Biochemist: The target is phospholipase A2 from Engystomops pustulosus, possibly just one domain of it, and the binder is a 94-residue minibinder.

Target: MVLEVLNRRVSDFNFYGCQCGFGFGRQIVDGIDRCCYELRCCMTPFRTDKCRPQEVSFYYTYRNGTITCDDEDKSGCARKSCECAREAVLCFMGQNFSNLNAKYFFLALCDRGRLPC

Starting design: QKKEFKNEEERYKFLKEKFQELIDKLFELIEKYGSDEAKIQEEFLKLIKEFRENSNVDDPKVDDLFEYIFEELKDPEYFSDFITLIYMMHKIFN

Predicted starting complex, target first:
């Protein structure tokens, strides 16, 4: 989904800021970090033993910067998961990538704790 | 026979390499154990501990980061959020 539009590898994001990789720290350091925080907070309310958004297959159409989630059941696991993924992709596309903030977690600058949703 | 870093860039490269190895191993555990998150958590915590113990570096910042992730990931709810985010991120990029 995102690779085609951002031309960046997931390894560039795994440890970005305080929210993207290990997803813990009390800060949001920029727009990309906020996108990661929002992705976590999007998925948490509906994740259950029977709905694991990271594992569920969902249908989507990508065309001219538009992402459409195609699963018919709007309350279903696949639809909700697709919508979280769509929002994250759109969020990432609107942000500037910071080479400094890509190292942020490894600079040990994140305040310990967890930013609540 | 402990190694010391000469500068911040050397430490960063070491940390990035080791933590990326941990992520790669995490995906192997997810593939192996599927929905058994308790087993994945148990095995991943063992890996973090092993990486820390097998490190040939004496660096307070490295020690602090390994301790940080180990302590935070002991919480099953937080571990669930963590694997959900990490795996979704990789799903989005692939």
């Amino acid at each position: 989904m995102v690779l085609e539009v951002l031309n960046r590898r997931v390894s560039d994001f795994n440890f970005y800021g305080c929210q993207c990789g290990f997803g813990f720290g009390r800060q949001i350091v920029d727009g990309i970090d906020r996108c990661c925080y929002e992705l976590r907070c999007c998925m948490t309310p509906f994740r259950t033993d029977k709905c694991r958004p990271q594992e569920v297959s969902f249908y989507y159409t990508y065309r001219n910067g538009t992402i459409t989630c195609d699963d018919e059941d709007k309350s279903g696991c696949a639809r909700k998961s697709c919508e979280c993924a769509r929002e994250a992709v759109l969020c990432f596309m609107g942000q500037n990538f910071s080479n400094l903030n890509a190292k942020y977690f490894f600079l040990a600058l994140c305040d310990r704790g967890r930013l609540p949703c | 026979q402990k190694k010391e870093f000469k500068n911040e860039e050397e430490r960063y490269k070491f940390l990035k390499e080791k933590f990326q190895e941990l992520i790669d191993k995490l995906f192997e555990l997810i593939e192996k154990y599927g929905s058994d998150e308790a087993k994945i958590q148990e095995e991943f915590l063992k890996l973090i501990k092993e990486f820390r113990e097998n490190s040939n570096v004496d660096d307070p910042k490295v020690d602090d980061l390994f301790e940080y992730i180990f302590e935070e990931l002991k919480d099953p709810e937080y571990f669930s959020d963590f694997i959900t985010l990490i795996y979704m991120m990789h799903k989005i990029f692939n």

How does the binder sit?

Structural biologist: Helix 4 lies across a largely hydrophobic surface that includes the target's F13, L39, M43 and F92. Helices 1 and 3 cover the target's F15, F22, F24, F105 and F106, and acidic side chains pair with nearby basic residues. All structures and binding outcomes here are predictions, with no measured affinities behind them.

Biochemist: What happens with K16H/S80L?

Structural biologist: Predicted affinity rises, and this mutant becomes the current lead. In helix 1, H16 keeps the lysine's contact with the target's F106 and adds F15. In helix 4, L80 rests against the target's R47, which serine only grazed. Both plausibly cover more surface, though their contributions cannot be separated.

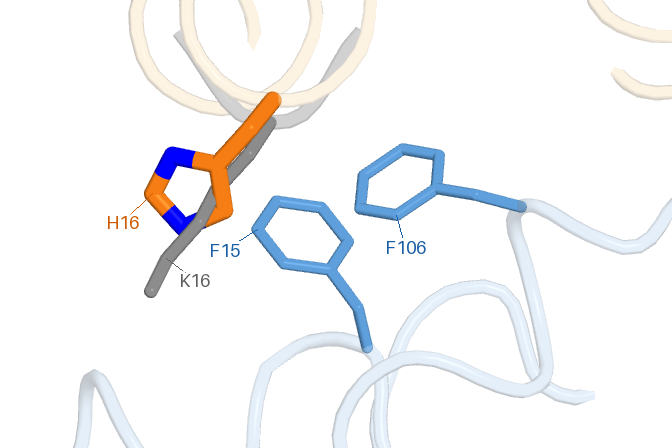
K16H beside the target's F15 and F106, with the old side chain gray, the new one orange and target residues blue. Dashes in these pictures mark polar contacts in a single prediction; the text goes by what most predictions agree on, which may be fewer bonds.

Biochemist: And E37K/L65A on that background?

Structural biologist: It is predicted to destabilize the complex. K37 in helix 2 trades a salt bridge with the target's R52 for one with D49. In helix 3, alanine loses the leucine's packing against the target's F105, F106 and A108. That uncompensated loss seems the likelier cause.

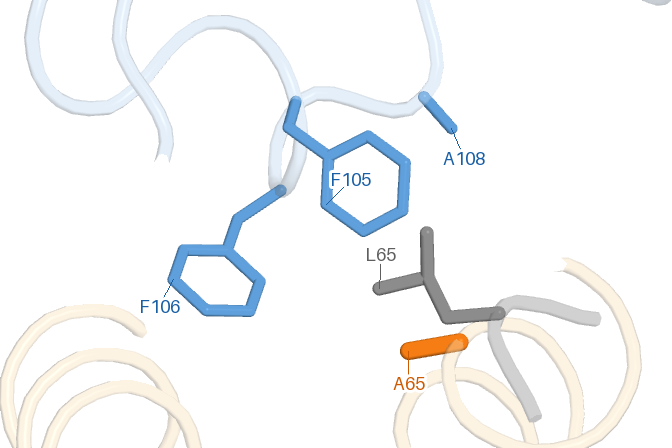
L65A with the target's F105, F106 and A108.

Biochemist: What about D81N/Y87S, both in helix 4?

Structural biologist: Predicted affinity holds steady, so the lead stays. N81 has a hydrogen bond to the target's R47 where aspartate had salt bridges to R47 and R114. S87 still touches the target's Q54 but leaves E55. Apparently these polar contacts have some latitude.

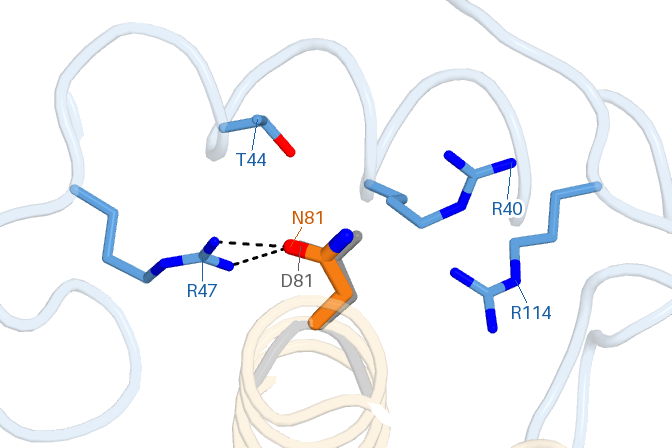
D81N among the target's R40, T44, R47 and R114.

Biochemist: How does L73I/I92S fare?

Structural biologist: Predicted affinity falls sharply. I73 in helix 3 picks up the target's F24, where leucine had no stable contact. Near the end of helix 4, I92 packed against the target's A85 and made a backbone hydrogen bond with M1; serine touches F58 instead. A small polar group probably suits this hydrophobic site poorly, although position 73 may contribute.

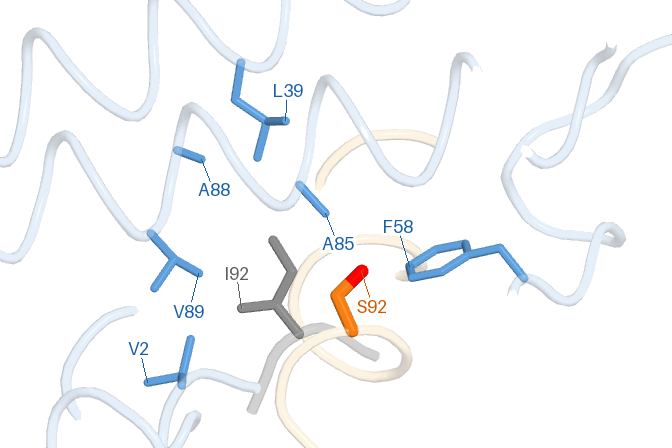
I92S with the target's V2, L39, F58, A85, A88 and V89.

Biochemist: What does D64T/F82Y do?

Structural biologist: The modelled stability is essentially unchanged, and neither replacement is kept. Position 64 is marginal in the lead, brushing the target's R112 as aspartate and A108 as threonine. Y82 meets the target's G21, F22 and F24 just as phenylalanine did, so the hydroxyl seems to be accommodated.

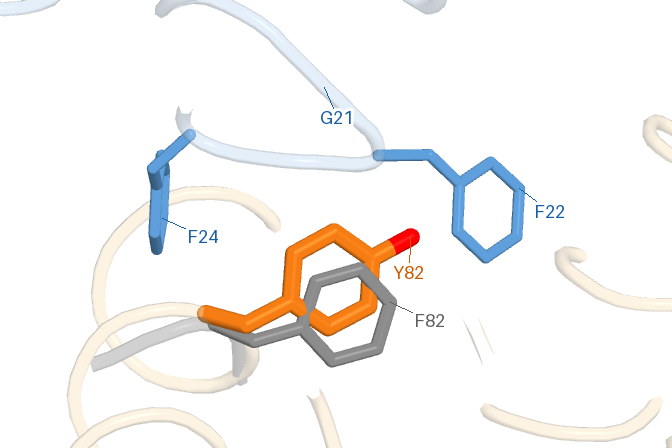
F82Y against the target's G21, F22 and F24.

Biochemist: And Y12D/F93L?

Structural biologist: That pair is predicted to weaken binding. Y12 in helix 1 lay against the target's K103 and F106, and aspartate holds neither. At the end of helix 4, L93 keeps the target's V10 and F13 and adds L3, but gives up L6, R8, R9 and F92. Losing either broad aromatic face could be responsible.

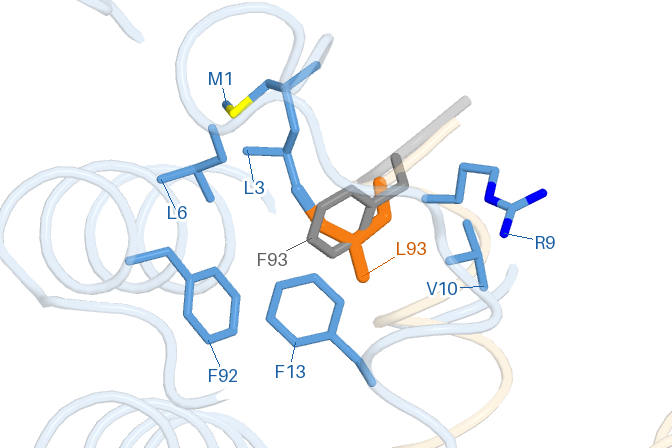
F93L with the target's M1, L3, L6, R9, V10, F13 and F92.

Biochemist: What of the neighboring pair L85I/I86T?

Structural biologist: Predicted affinity stays level, leaving the lead in place. I85 preserves the leucine's packing on the target's C20 and L39 and adds C36, while T86 only skims the target's G21, where isoleucine packed. Keeping position 85 hydrophobic may be enough here.

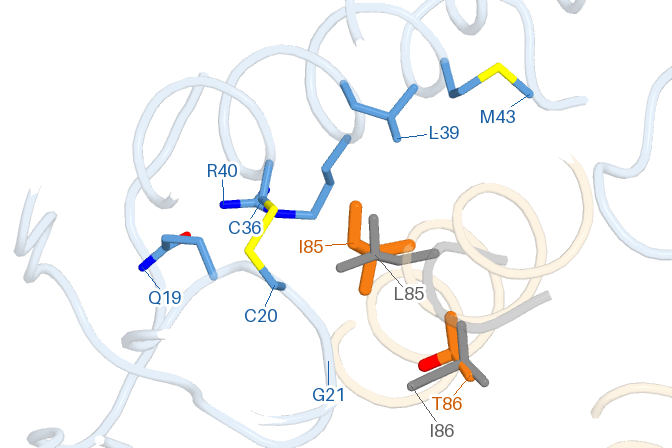
L85I/I86T near the target's Q19, C20, G21, C36, L39, R40 and M43.

Biochemist: How about F19I/Y78D?

Structural biologist: The complex is predicted to lose stability. F19 in helix 1 sits among the target's F15, F22, F105 and F106, and isoleucine no longer reaches F105. In helix 4, D78 forms a salt bridge with the target's R114 but loses the tyrosine's contact with F24. A ring probably fills the phenylalanine cluster better, though this pair cannot establish that.

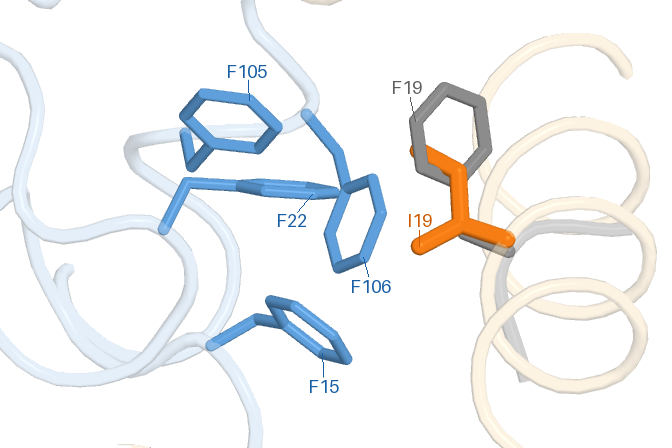
F19I among the target's F15, F22, F105 and F106.

Biochemist: What comes of I86Q/M88W?

Structural biologist: Predicted affinity drops. Q86 replaces packing on the target's G21 with a hydrogen bond to its backbone. W88 retains the target's M43 and P53 and gains V56, F58 and S81, but loses L39. The rigid ring may fit less well than flexible methionine despite its wider reach.

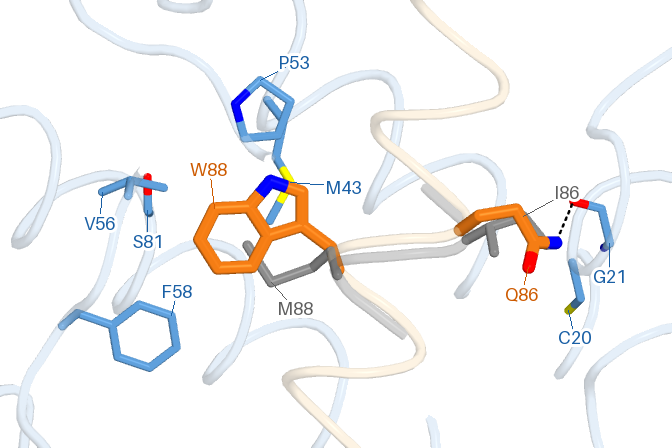
M88W/I86Q with the target's C20, G21, M43, P53, V56, F58 and S81.

Biochemist: And Y78N/H90Q?

Structural biologist: There is no appreciable change in predicted affinity, so the lead stands. N78 keeps the tyrosine's contact with the target's F24 but not R114. Histidine and glutamine at position 90 both merely brush the target's V10. The tyrosine ring appears dispensable.

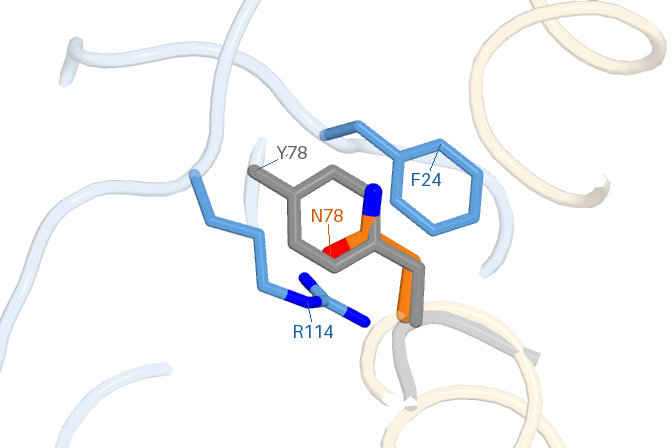
Y78N with the target's F24 and R114.

Biochemist: What does Y78D do together with F82T?

Structural biologist: Predicted affinity is again about that of the lead, which is retained. D78 touches the target's F24 and pairs with R114. T82 loses the ring's packing on the target's G21 and F24, but stays on F22 and hydrogen-bonds to its backbone, perhaps compensating. Tolerance of Y78D here points toward F19I as the earlier liability.

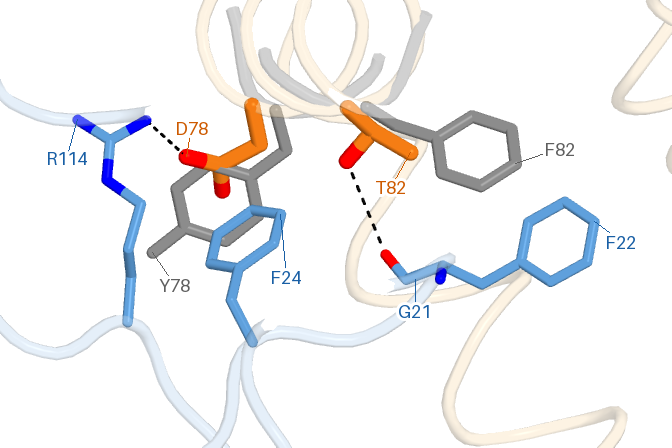
F82T/Y78D with the target's G21, F22, F24 and R114.

Biochemist: How does L15V/I86K compare?

Structural biologist: It makes little difference to the computed stability and is not adopted. V15 keeps the target's F106 and adds F15, while K86 stays on the target's G21 and hydrogen-bonds to N14. The binder's H16 and F19 lose contact with the target's F106, so gains and losses may cancel.

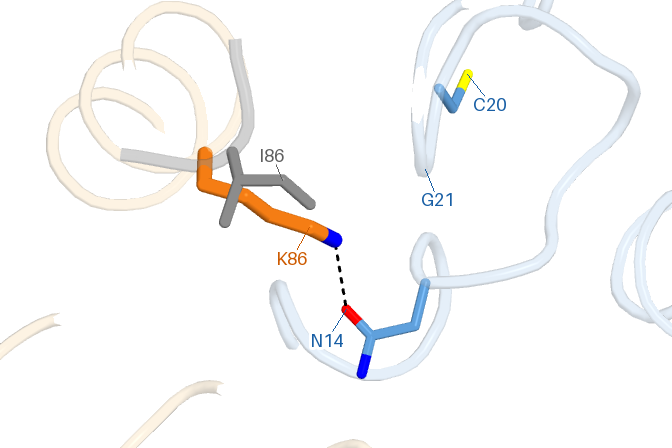
I86K beside the target's N14, C20 and G21.

Biochemist: And S35P/F93D?

Structural biologist: Predicted affinity falls. Loop position 35 hardly reaches the target's R52 as either residue. D93 gains a salt bridge with the target's R9 and a hydrogen bond to the V10 backbone, but abandons L6, R8, F13 and F92. Polar bonds seem a poor exchange for aromatic packing here, though proline could also affect the loop.

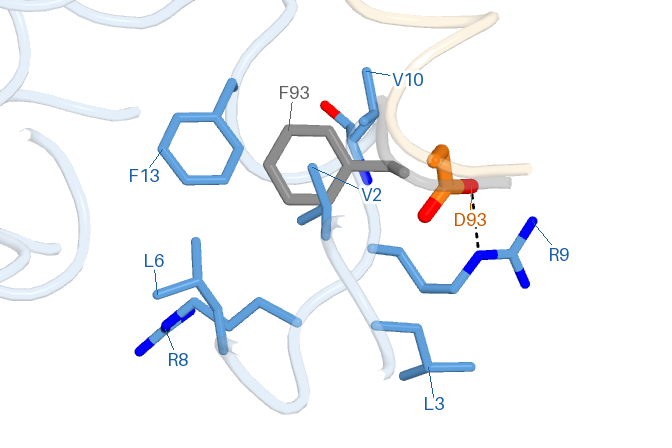
F93D with the target's V2, L3, L6, R8, R9, V10 and F13.

Biochemist: What about Y78M/H90Q?

Structural biologist: It is predicted to stabilize the complex and becomes the current lead. M78 keeps the tyrosine's contacts with the target's F24 and R114 and adds G113, while Q90 still only brushes V10. Nearby, the binder's Y68 gains hydrogen bonds to the target's F24 and D111 backbones. Y78N/H90Q differs only at position 78 and brought no gain, which credits methionine, perhaps because it conforms to the target's loops.

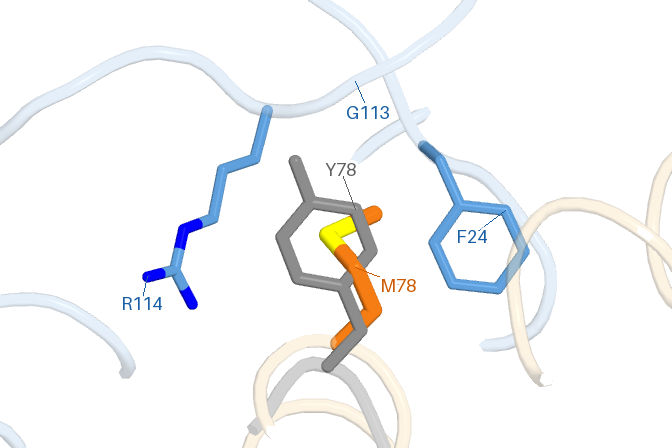
Y78M against the target's F24, G113 and R114.

Biochemist: Starting from that lead, what does M78N/M89L do?

Structural biologist: It lowers predicted affinity. N78 exchanges the methionine's packing for a hydrogen bond to the target's R114. L89 keeps the target's F92 but loses F13 and L39. Asparagine already fared worse than methionine at position 78, so the leucine's share is uncertain.

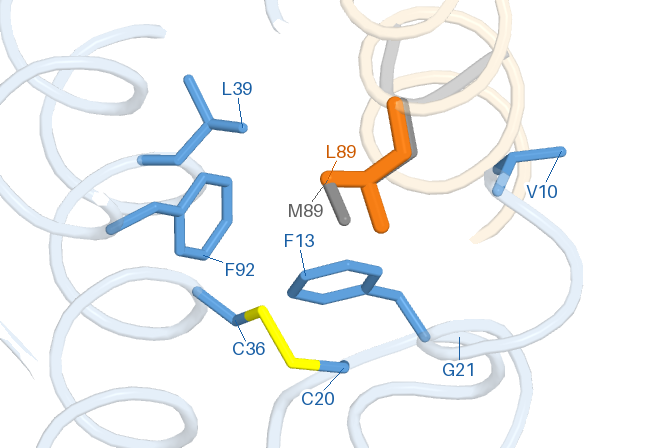
M89L with the target's V10, F13, C20, G21, C36, L39 and F92.

Biochemist: And M78D/L85H?

Structural biologist: The predicted complex is less stable. D78 forms a salt bridge with the target's R114 but leaves F24 and G113. H85 keeps the target's L39, adds C36 and hydrogen-bonds to the Q19 and C20 backbones, where leucine packed on C20. The new bonds may not repay the lost packing or the cost of burying a polar ring.

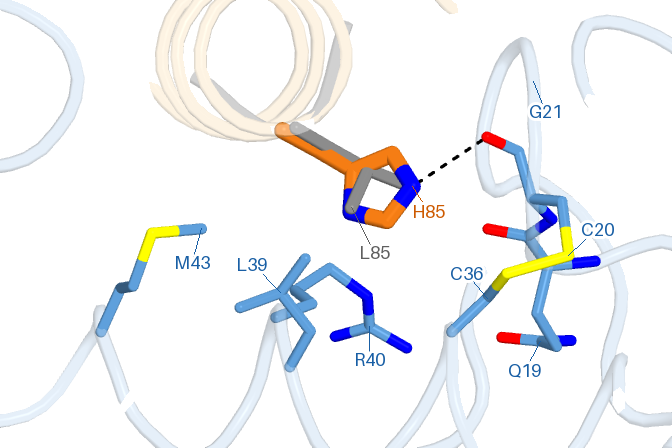
L85H with the target's Q19, C20, G21, C36, L39, R40 and M43.

Biochemist: What happens with L73M/K91V?

Structural biologist: Predicted affinity declines. M73 keeps the target's F24 and adds F22. In helix 4, K91 hydrogen-bonded to the backbones of the target's P53 and V56 and packed on Q54 and F58; valine retains only F58. Its short side chain cannot donate hydrogen bonds, which is the likelier explanation.

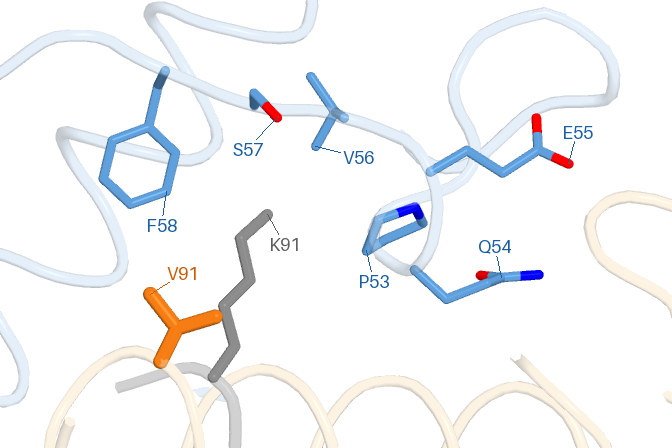
K91V beside the target's P53, Q54, E55, V56, S57 and F58.

Biochemist: Which design is best overall?

Structural biologist: The one carrying K16H/Y78M/S80L/H90Q. Its predicted affinity exceeds that of the starting design, and its interface is modelled with confidence.

Final design: QKKEFKNEEERYKFLHEKFQELIDKLFELIEKYGSDEAKIQEEFLKLIKEFRENSNVDDPKVDDLFEYIFEELKDPEMFLDFITLIYMMQKIFN

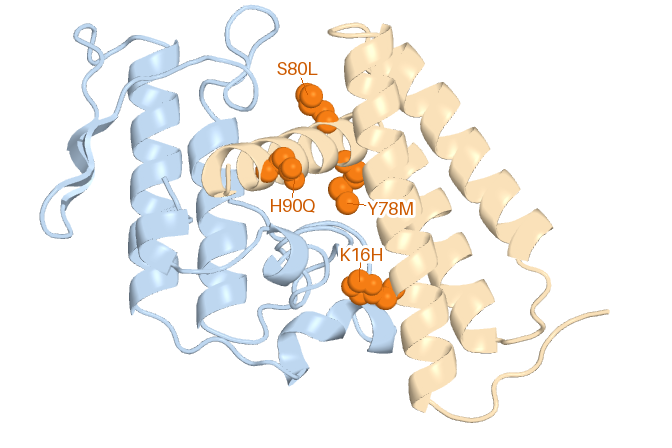
The final complex, with the target pale blue, the binder pale orange and side chains that differ from the start as orange spheres.

Biochemist: So what does this target want from a binder?

Structural biologist: The predictions favor broad hydrophobic coverage, though paired replacements leave most individual assignments as inferences. The binder's Y12, F19 and L65 supply rings and nonpolar bulk against the target's phenylalanines around F106. Along helix 4, they favor an aliphatic residue at 85, flexible methionine at 88, a hydrophobe at 92 and an aromatic at 93. Methionine at 78 is the best-supported gain, while H16 and L80 help as a pair.

Among polar contacts, the binder's K91 looks worth keeping for its hydrogen bonds to the target's backbone, whereas positions 64, 81, 87 and 90 appear more forgiving. The predictions argue against shrinking the hydrophobic anchors, putting tryptophan at 88, or giving up packing at 93 or methionine's packing at 78 for a salt bridge.